Designing a minibinder against a bacterial Ara4FN transferase

How can a small protein cover a surface that is part oil, part charge and part bare backbone? That is the problem posed by this site on undecaprenyl-phosphate Ara4FN transferase from Bacteroidota, where a strand edge runs between helices bearing both hydrophobic and polar side chains. Everything we conclude about binding comes from computed structures, and nothing here is measured.

The target sequence, possibly one domain of the enzyme: MMQISVIIPLLNERESLNELHRWIAEVMRKNAFSYEIIFIDDGSTDGSWNEIKRIAAEDNQVKGIRFLKNYGKSQALNIGFKKSKR

The starting binder, 65 residues long: QLKKLLAKLLSKRVDKRFEKSWKEAEKEAKEAEKENGGDGDYFVLAFKSKKGRPIFIYIRIHEEQ

Co-folded model of the target and the binder:
């Protein structure tokens, strides 16, 4: 059973993703929380999606959703919240 | 209890430079939670990106089954 969903909408933040993932995952693992991380790529053009895919391949608790264009933070957030409903 | 513990463990304080955008992020989180049928717990953290701007992290806490 999943206790925590972490939803992260972003646009063009490729360089930040590794540190961001590592920080969250370390906290969750050290405290034995059941979690998922959902990155929402709101139409990045800087390779953010490629980095999200790499992270998801290395950590099965990470999911990514990619928009084909920028829809705005509010819509990205709603999609992430909807995905975290189970 | 889980919300308080998790917030402490992830204690990225809102930088005063981000406070206005953090308040808007909280409003968006409240609306998203309401629209997705939840009255569960959530909170928002600001992570300072390598570009010096906030990445907002929305944490949703589910009730244990």
């Amino acid at each position: 059973m999943m206790q925590i969903s972490v939803i992260i909408p972003l646009l063009n933040e490729r360089e930040s993703l590794n540190e961001l993932h590592r920080w969250i995952a370390e906290v969750m693992r050290k405290n034995a929380f059941s979690y998922e991380i959902i990155f929402i790529d709101d139409g990045s053009t800087d390779g953010s999606w490629n980095e999200i895919k790499r992270i998801a391949a290395e950590d099965n608790q990470v999911k990514g959703i990619r928009f084909l264009k920028n829809y705005g933070k509010s819509q990205a957030l709603n999609i992430g919240f909807k995905k975290s409903k189970r | 209890q889980l919300k308080k513990l998790l917030a402490k463990l992830l204690s990225k304080r809102v930088d005063k430079r981000f406070e206005k955008s953090w308040k808007e992020a909280e409003k968006e989180a409240k609306e998203a939670e309401k629209e997705n049928g939840g009255d569960g717990d959530y909170f928002v953290l600001a992570f300072k990106s390598k570009k010096g701007r906030p990445i907002f992290i929305y944490i949703r806490i589910h009730e244990e089954q």

Each variant makes swaps in the binder's parent sequence, meaning the best design so far, and is compared with it.

1. We begin with R17S, F47Y and Y58F, which together are predicted to improve binding. On the binder's first strand, Y47 still rests against target L20 and W23 and now hydrogen-bonds to E19. On the second strand, F58 keeps the backbone pairing with target I7 and the packing on I7, P9, L77 and F81, and adds K73. Loop position 17 has no steady contact either way, while binder R13 gains a salt bridge to target E19. Plausibly a hydroxyl suits the acidic neighbor better than the greasy pocket, though no swap is isolated. This becomes the parent sequence.

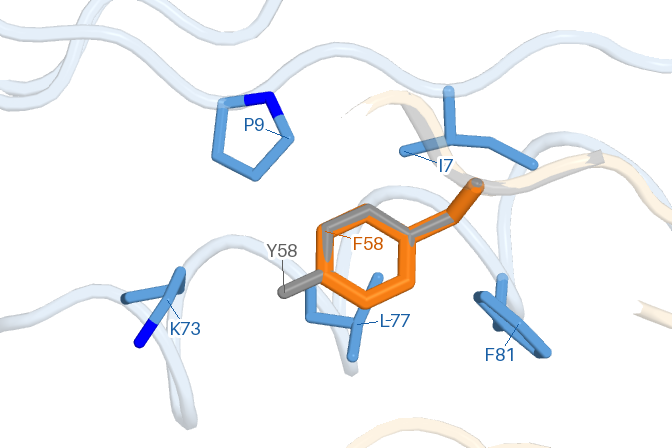
Y58F beside target I7, P9, K73, L77 and F81, with the old side chain gray, the new one orange and target residues blue. Each close-up shows one of several predicted models, with close polar atoms joined by dashes; a bond that most other predictions lack is treated as absent in the text.

2. E28Q, A29V and G37D are predicted to impair binding. In the binder's second helix, E28 forms a salt bridge with target K73 and touches S74; neutral glutamine gives up both and lies against L77. V29 and loop residue D37 lose the faint contacts of their predecessors. Binder A32, E33 and E35 also lose contacts with target L77, F81 and N78, respectively, suggesting a less well seated helix.

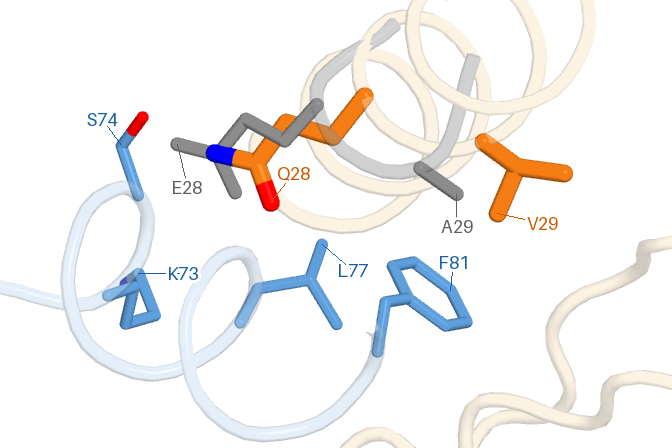
E28Q and A29V with target K73, S74, L77 and F81.

3. With A25I, K51R and I55L, predicted binding is greatly impaired. Yet each swap adds contact: helical I25 settles against target K73, loop residue R51 forms salt bridges with target E15 and D46, and strand residue L55 reaches target I8 as well as E13 and L20. Binder E28, N36 and R53 each lose some packing, but the contacts do not explain so large a drop.

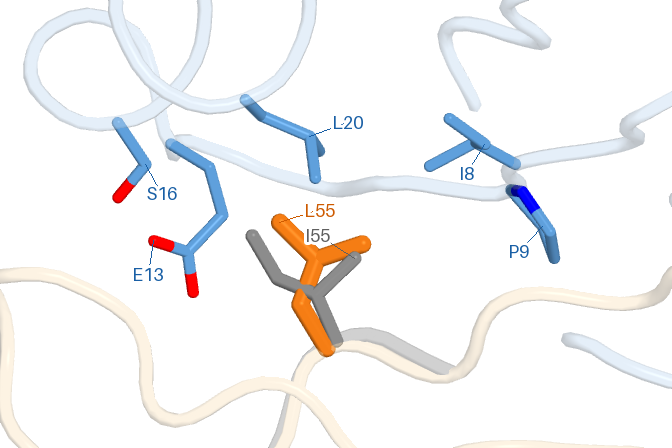
I55L with target I8, P9, E13, S16 and L20.

4. Next come L10M, E28D and I59Y, and they are predicted to impair binding. M10, in the first helix, adds target I24 to W23 and V27, and Y59 extends from target V6 to M28. The shorter D28, however, loses the salt bridge to target K73. Binder K50 also loses its bridge to target E19, and I57 slips off target L20 and W23. The larger side chains may be nudging their neighbors out of place.

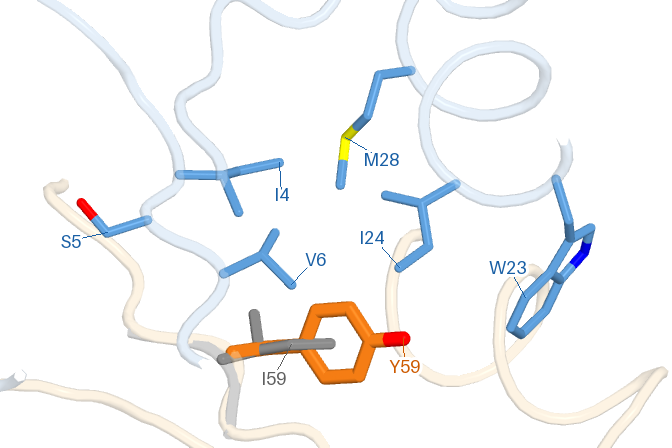
I59Y with target I4, S5, V6, W23, I24 and M28.

5. Combining E35D, K51R and R60L is predicted to impair binding. The shortened D35, in the second helix, no longer hydrogen-bonds to target N78. L60 preserves the strand pairing with target S5 and packing on I7 and F81, but cannot make arginine's hydrogen bonds to S84 and the backbone of F81. R51 again bridges to target E15 and D46, which apparently does not compensate.

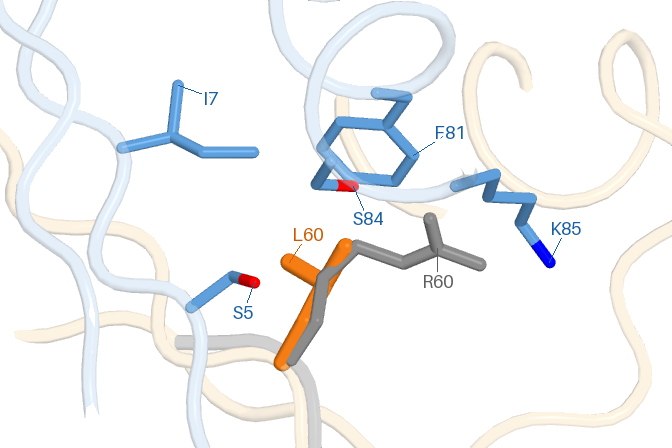
R60L with target S5, I7, F81, S84 and K85.

6. Q1S, R13K and H62F are predicted to improve binding. Position 1 has no steady contact before or after. In the first helix, K13 does what arginine does, bridging to target E19 and lying on W23. F62 keeps the backbone pairing and packing with target Q3, while dropping histidine's contacts with I4 and S5, including a hydrogen bond. The contacts offer no clear reason for the gain. All three swaps enter the parent sequence.

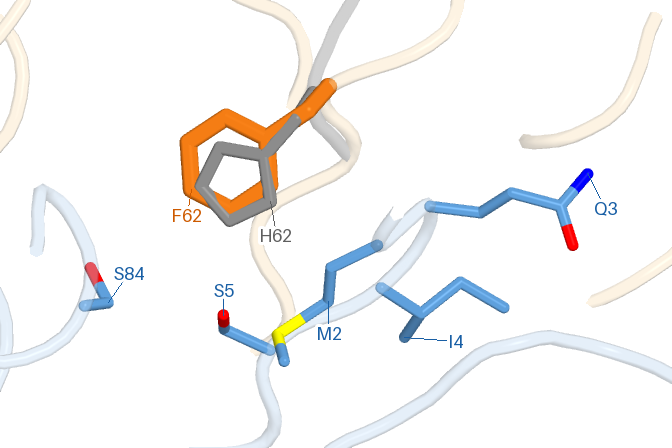
H62F with target M2, Q3, I4, S5 and S84.

7. The prediction for L9V, E35Q and R53L is impaired binding. In the first helix, the smaller V9 holds target V27 but no longer reaches N31 or F33. Q35 loses the hydrogen bond to target N78. On the second strand, L53 forfeits arginine's salt bridge to target E13 and its hydrogen bonds to the backbone of L11 and N12. Any of these losses could contribute.

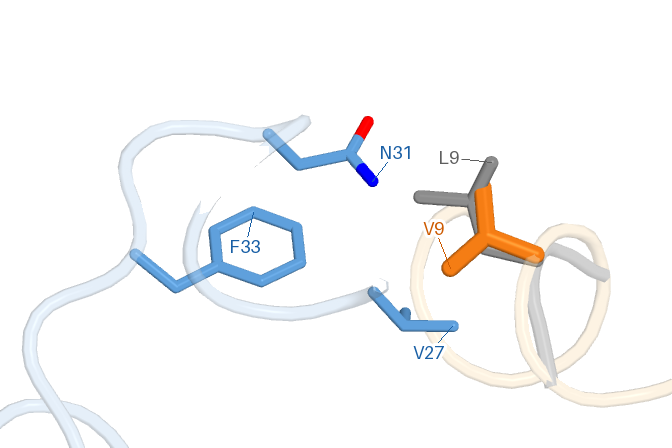
L9V with target V27, N31 and F33.

8. L2S, F56D and E63Y are predicted to impair binding. At the start of the first helix, S2 leaves target F33 and touches target M2, which Y63 also contacts. Strand residue D56 replaces aromatic packing on target K73 with a salt bridge, and neighboring binder I57 loses target L20 and I24. Aspartate is a poor strand former, so the new charge pair may come at a structural price.

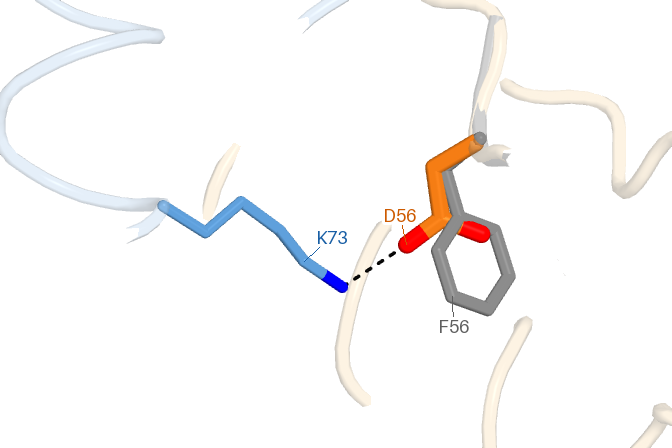
F56D with target K73.

9. For L6Y, E28H and R53I, binding is predicted to be severely impaired. L6 nestles among target I4, M28 and F33, whereas tyrosine finds no steady contact. Binder L9 and L10 lose packing too, as though the first helix cannot accommodate the ring. H28 touches target S74, as E28 now does. I53, like leucine earlier, loses the polar bonds to target L11, N12 and E13.

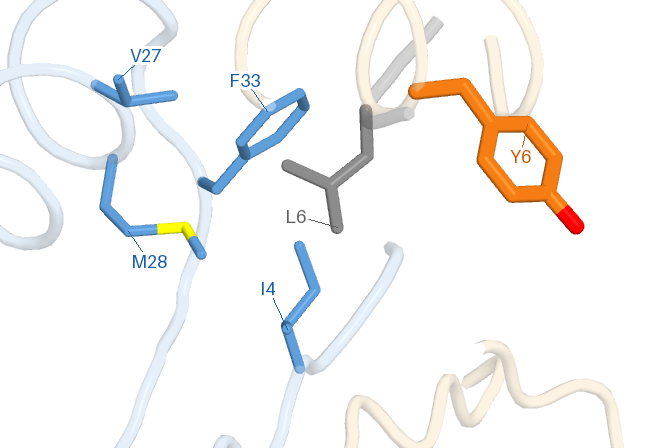
L6Y with target I4, V27, M28 and F33.

10. F58W alone is predicted to impair binding sharply. The backbone still pairs with target I7, but the larger ring gives up packing on I7 and P9, keeping L77 and picking up F81. Binder I57 and R60 lose packing on target L20 and I7, respectively. With just one swap, we can infer that this pocket needs a particular shape, which tryptophan lacks.

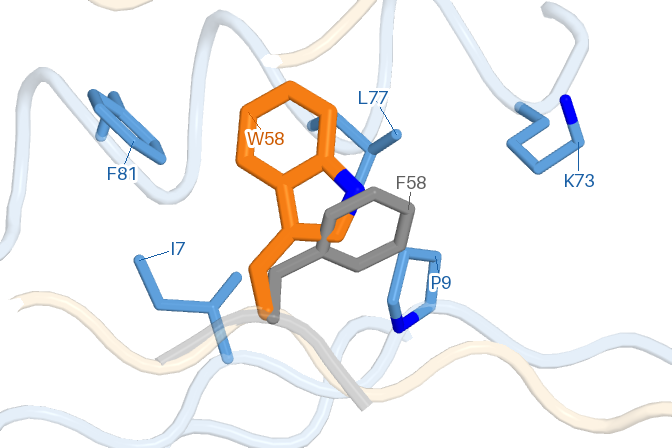
F58W with target I7, P9, K73, L77 and F81.

11. K13L, F58L and F62Y bring a large predicted impairment of binding. L13 stays on target W23 but cannot form the salt bridge to E19. L58 contacts target I7, L77 and F81 yet, like tryptophan, misses P9. Y62 gains hydrogen bonds to target S5 and the backbone of S84, while binder I55 and I57 lose some hydrophobic packing. The new bonds seem a poor trade for these losses.

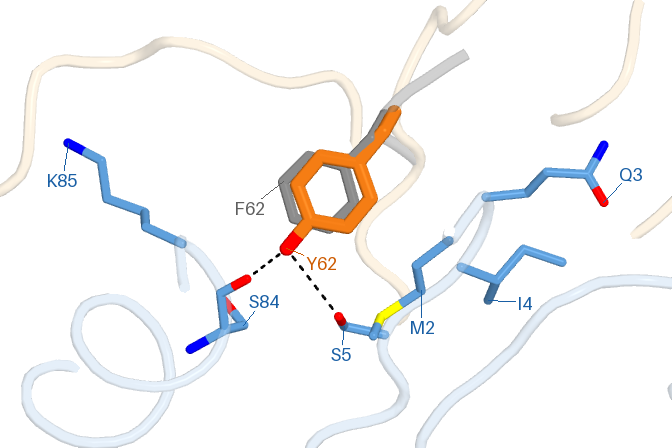
F62Y with target M2, Q3, I4, S5, S84 and K85.

12. I55L, F56V and R60E, all on the second strand, are predicted to impair binding heavily. L55 again adds target I8, while V56 only grazes target K73, on which phenylalanine rests. E60 retains the pairing with target S5 and a hydrogen bond to S84, but loses I7 packing and the bond to the F81 backbone. That bond probably needs a donor, which neither glutamate nor leucine supplies.

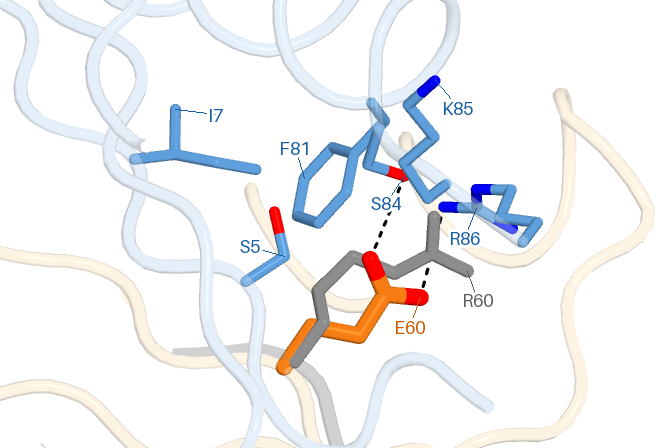
R60E with target S5, I7, F81, S84, K85 and R86.

13. Now take L9G, E28I and K50L, which are predicted to impair binding. Glycine strips away the packing on target V27, N31 and F33 and may weaken the helix itself. I28 adds target L77 to S74. In the loop, L50 keeps its contacts with target E15 and S16 but loses the salt bridge to E19, leaving a hydrocarbon beside an acidic patch.

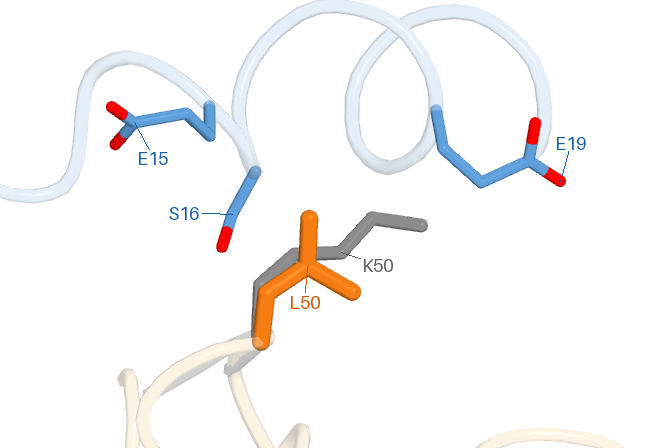
K50L with target E15, S16 and E19.

14. Swapping in E28L, F56L and E63K is predicted to impair binding. Locally little seems amiss: L28 adds target K73 to S74, L56 still lies against K73, and position 63 has no steady contact either way. Elsewhere, binder I57 loses target L20 and I24, and L9 loses target N31, so the cost may be indirect.

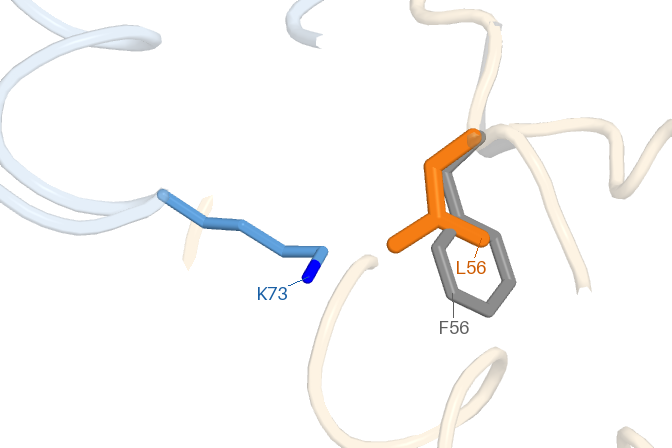
F56L with target K73.

15. L2M by itself is predicted to improve binding. The binder's methionine keeps leucine's contact with target F33 and also reaches the target's own M2. Binder L10 gains target I24 and E64 pairs with the backbone of target M1, although L9 loses target V27 and E28 loses target S74. A long, flexible, nonpolar chain likely spans this spot better than leucine or serine. The swap joins the parent sequence.

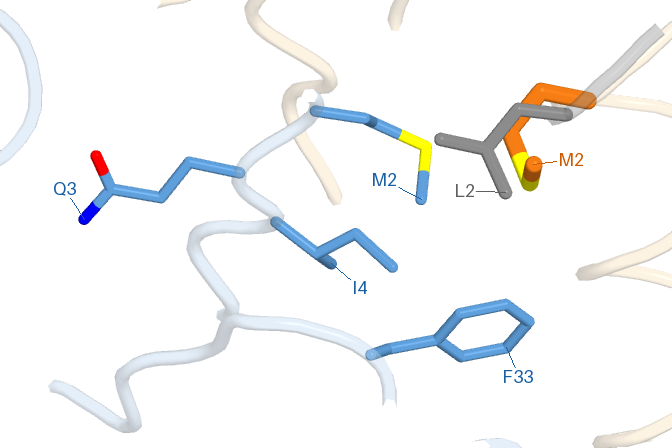
L2M with target M2, Q3, I4 and F33.

16. E64N leaves predicted binding essentially unchanged, and the parent sequence stays. At the end of the second strand, asparagine loses the backbone hydrogen bond to target M1, while binder F62 gains contact with target K85. This terminal pairing appears dispensable.

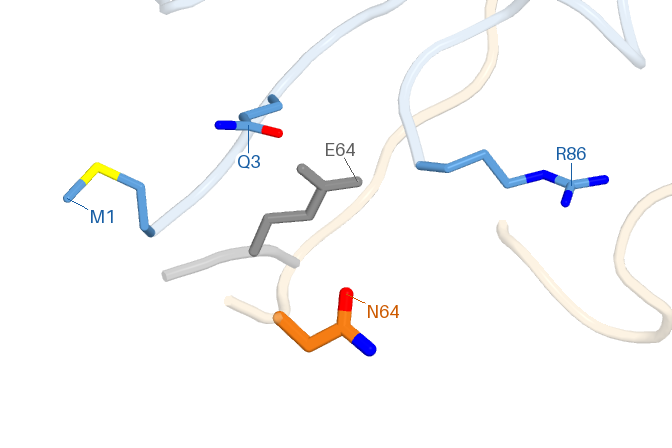
E64N with target M1, Q3 and R86.

17. L10F, G40A and E64N are predicted to impair binding greatly. F10 adds target M28 to W23, I24 and V27, but binder L6 loses that same M28, and the hydrogen bonds from binder N36 to target N78 and from Y47 to target E19 disappear. N64 again loses its pairing with target M1, which matters little alone. Crowding by F10 is plausible, though A40, which has no steady target contact, could strain its loop.

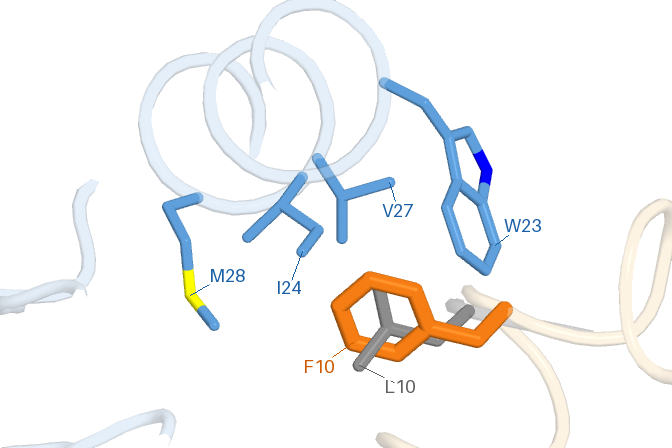
L10F with target W23, I24, V27 and M28.

The best design is variant 15, carrying Q1S, L2M, R13K, R17S, F47Y, Y58F and H62F. It is predicted to bind far better than the starting binder, with a confidently modelled interface.

Its sequence: SMKKLLAKLLSKKVDKSFEKSWKEAEKEAKEAEKENGGDGDYFVLAYKSKKGRPIFIFIRIFEEQ

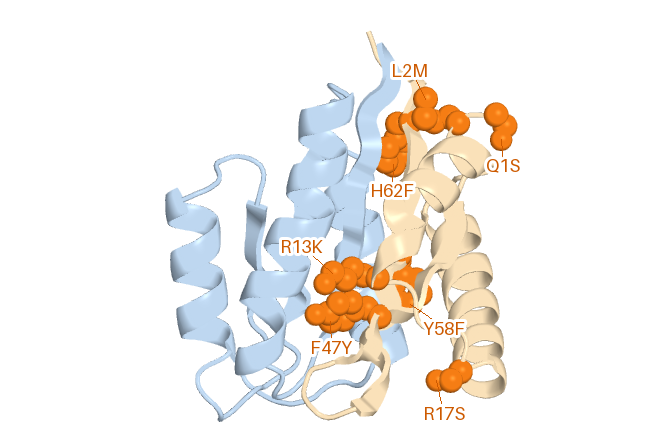
The final complex, with the target pale blue, the binder pale orange and side chains that differ from the start as orange spheres.

So what does this target want? The predictions favor a strand whose backbone pairs with target Q3, S5 and I7 through binder F62, R60 and F58. Phenylalanine at 58 fits among target I7, P9, L77 and F81, and binder I55 and I57 cover target L20. Along the first helix, they favor methionine at 2 and leucines at 6, 9 and 10, against the hydrophobic surface running from target W23 to F33.

Around that core, the favored side chains are polar: binder K13, K50 and Y47 for target E19, R53 for target E13 and the nearby backbone, E35 and N36 for target N78, and R60 for target S84 and the F81 backbone. Much of this evidence comes from grouped swaps, but it argues against bulky rings at 6 and 10, smaller residues at 9, tryptophan or leucine at 58, and replacing F56 or those charged side chains. Extra contacts alone are no reason to expect tighter binding, especially when they displace a neighbor.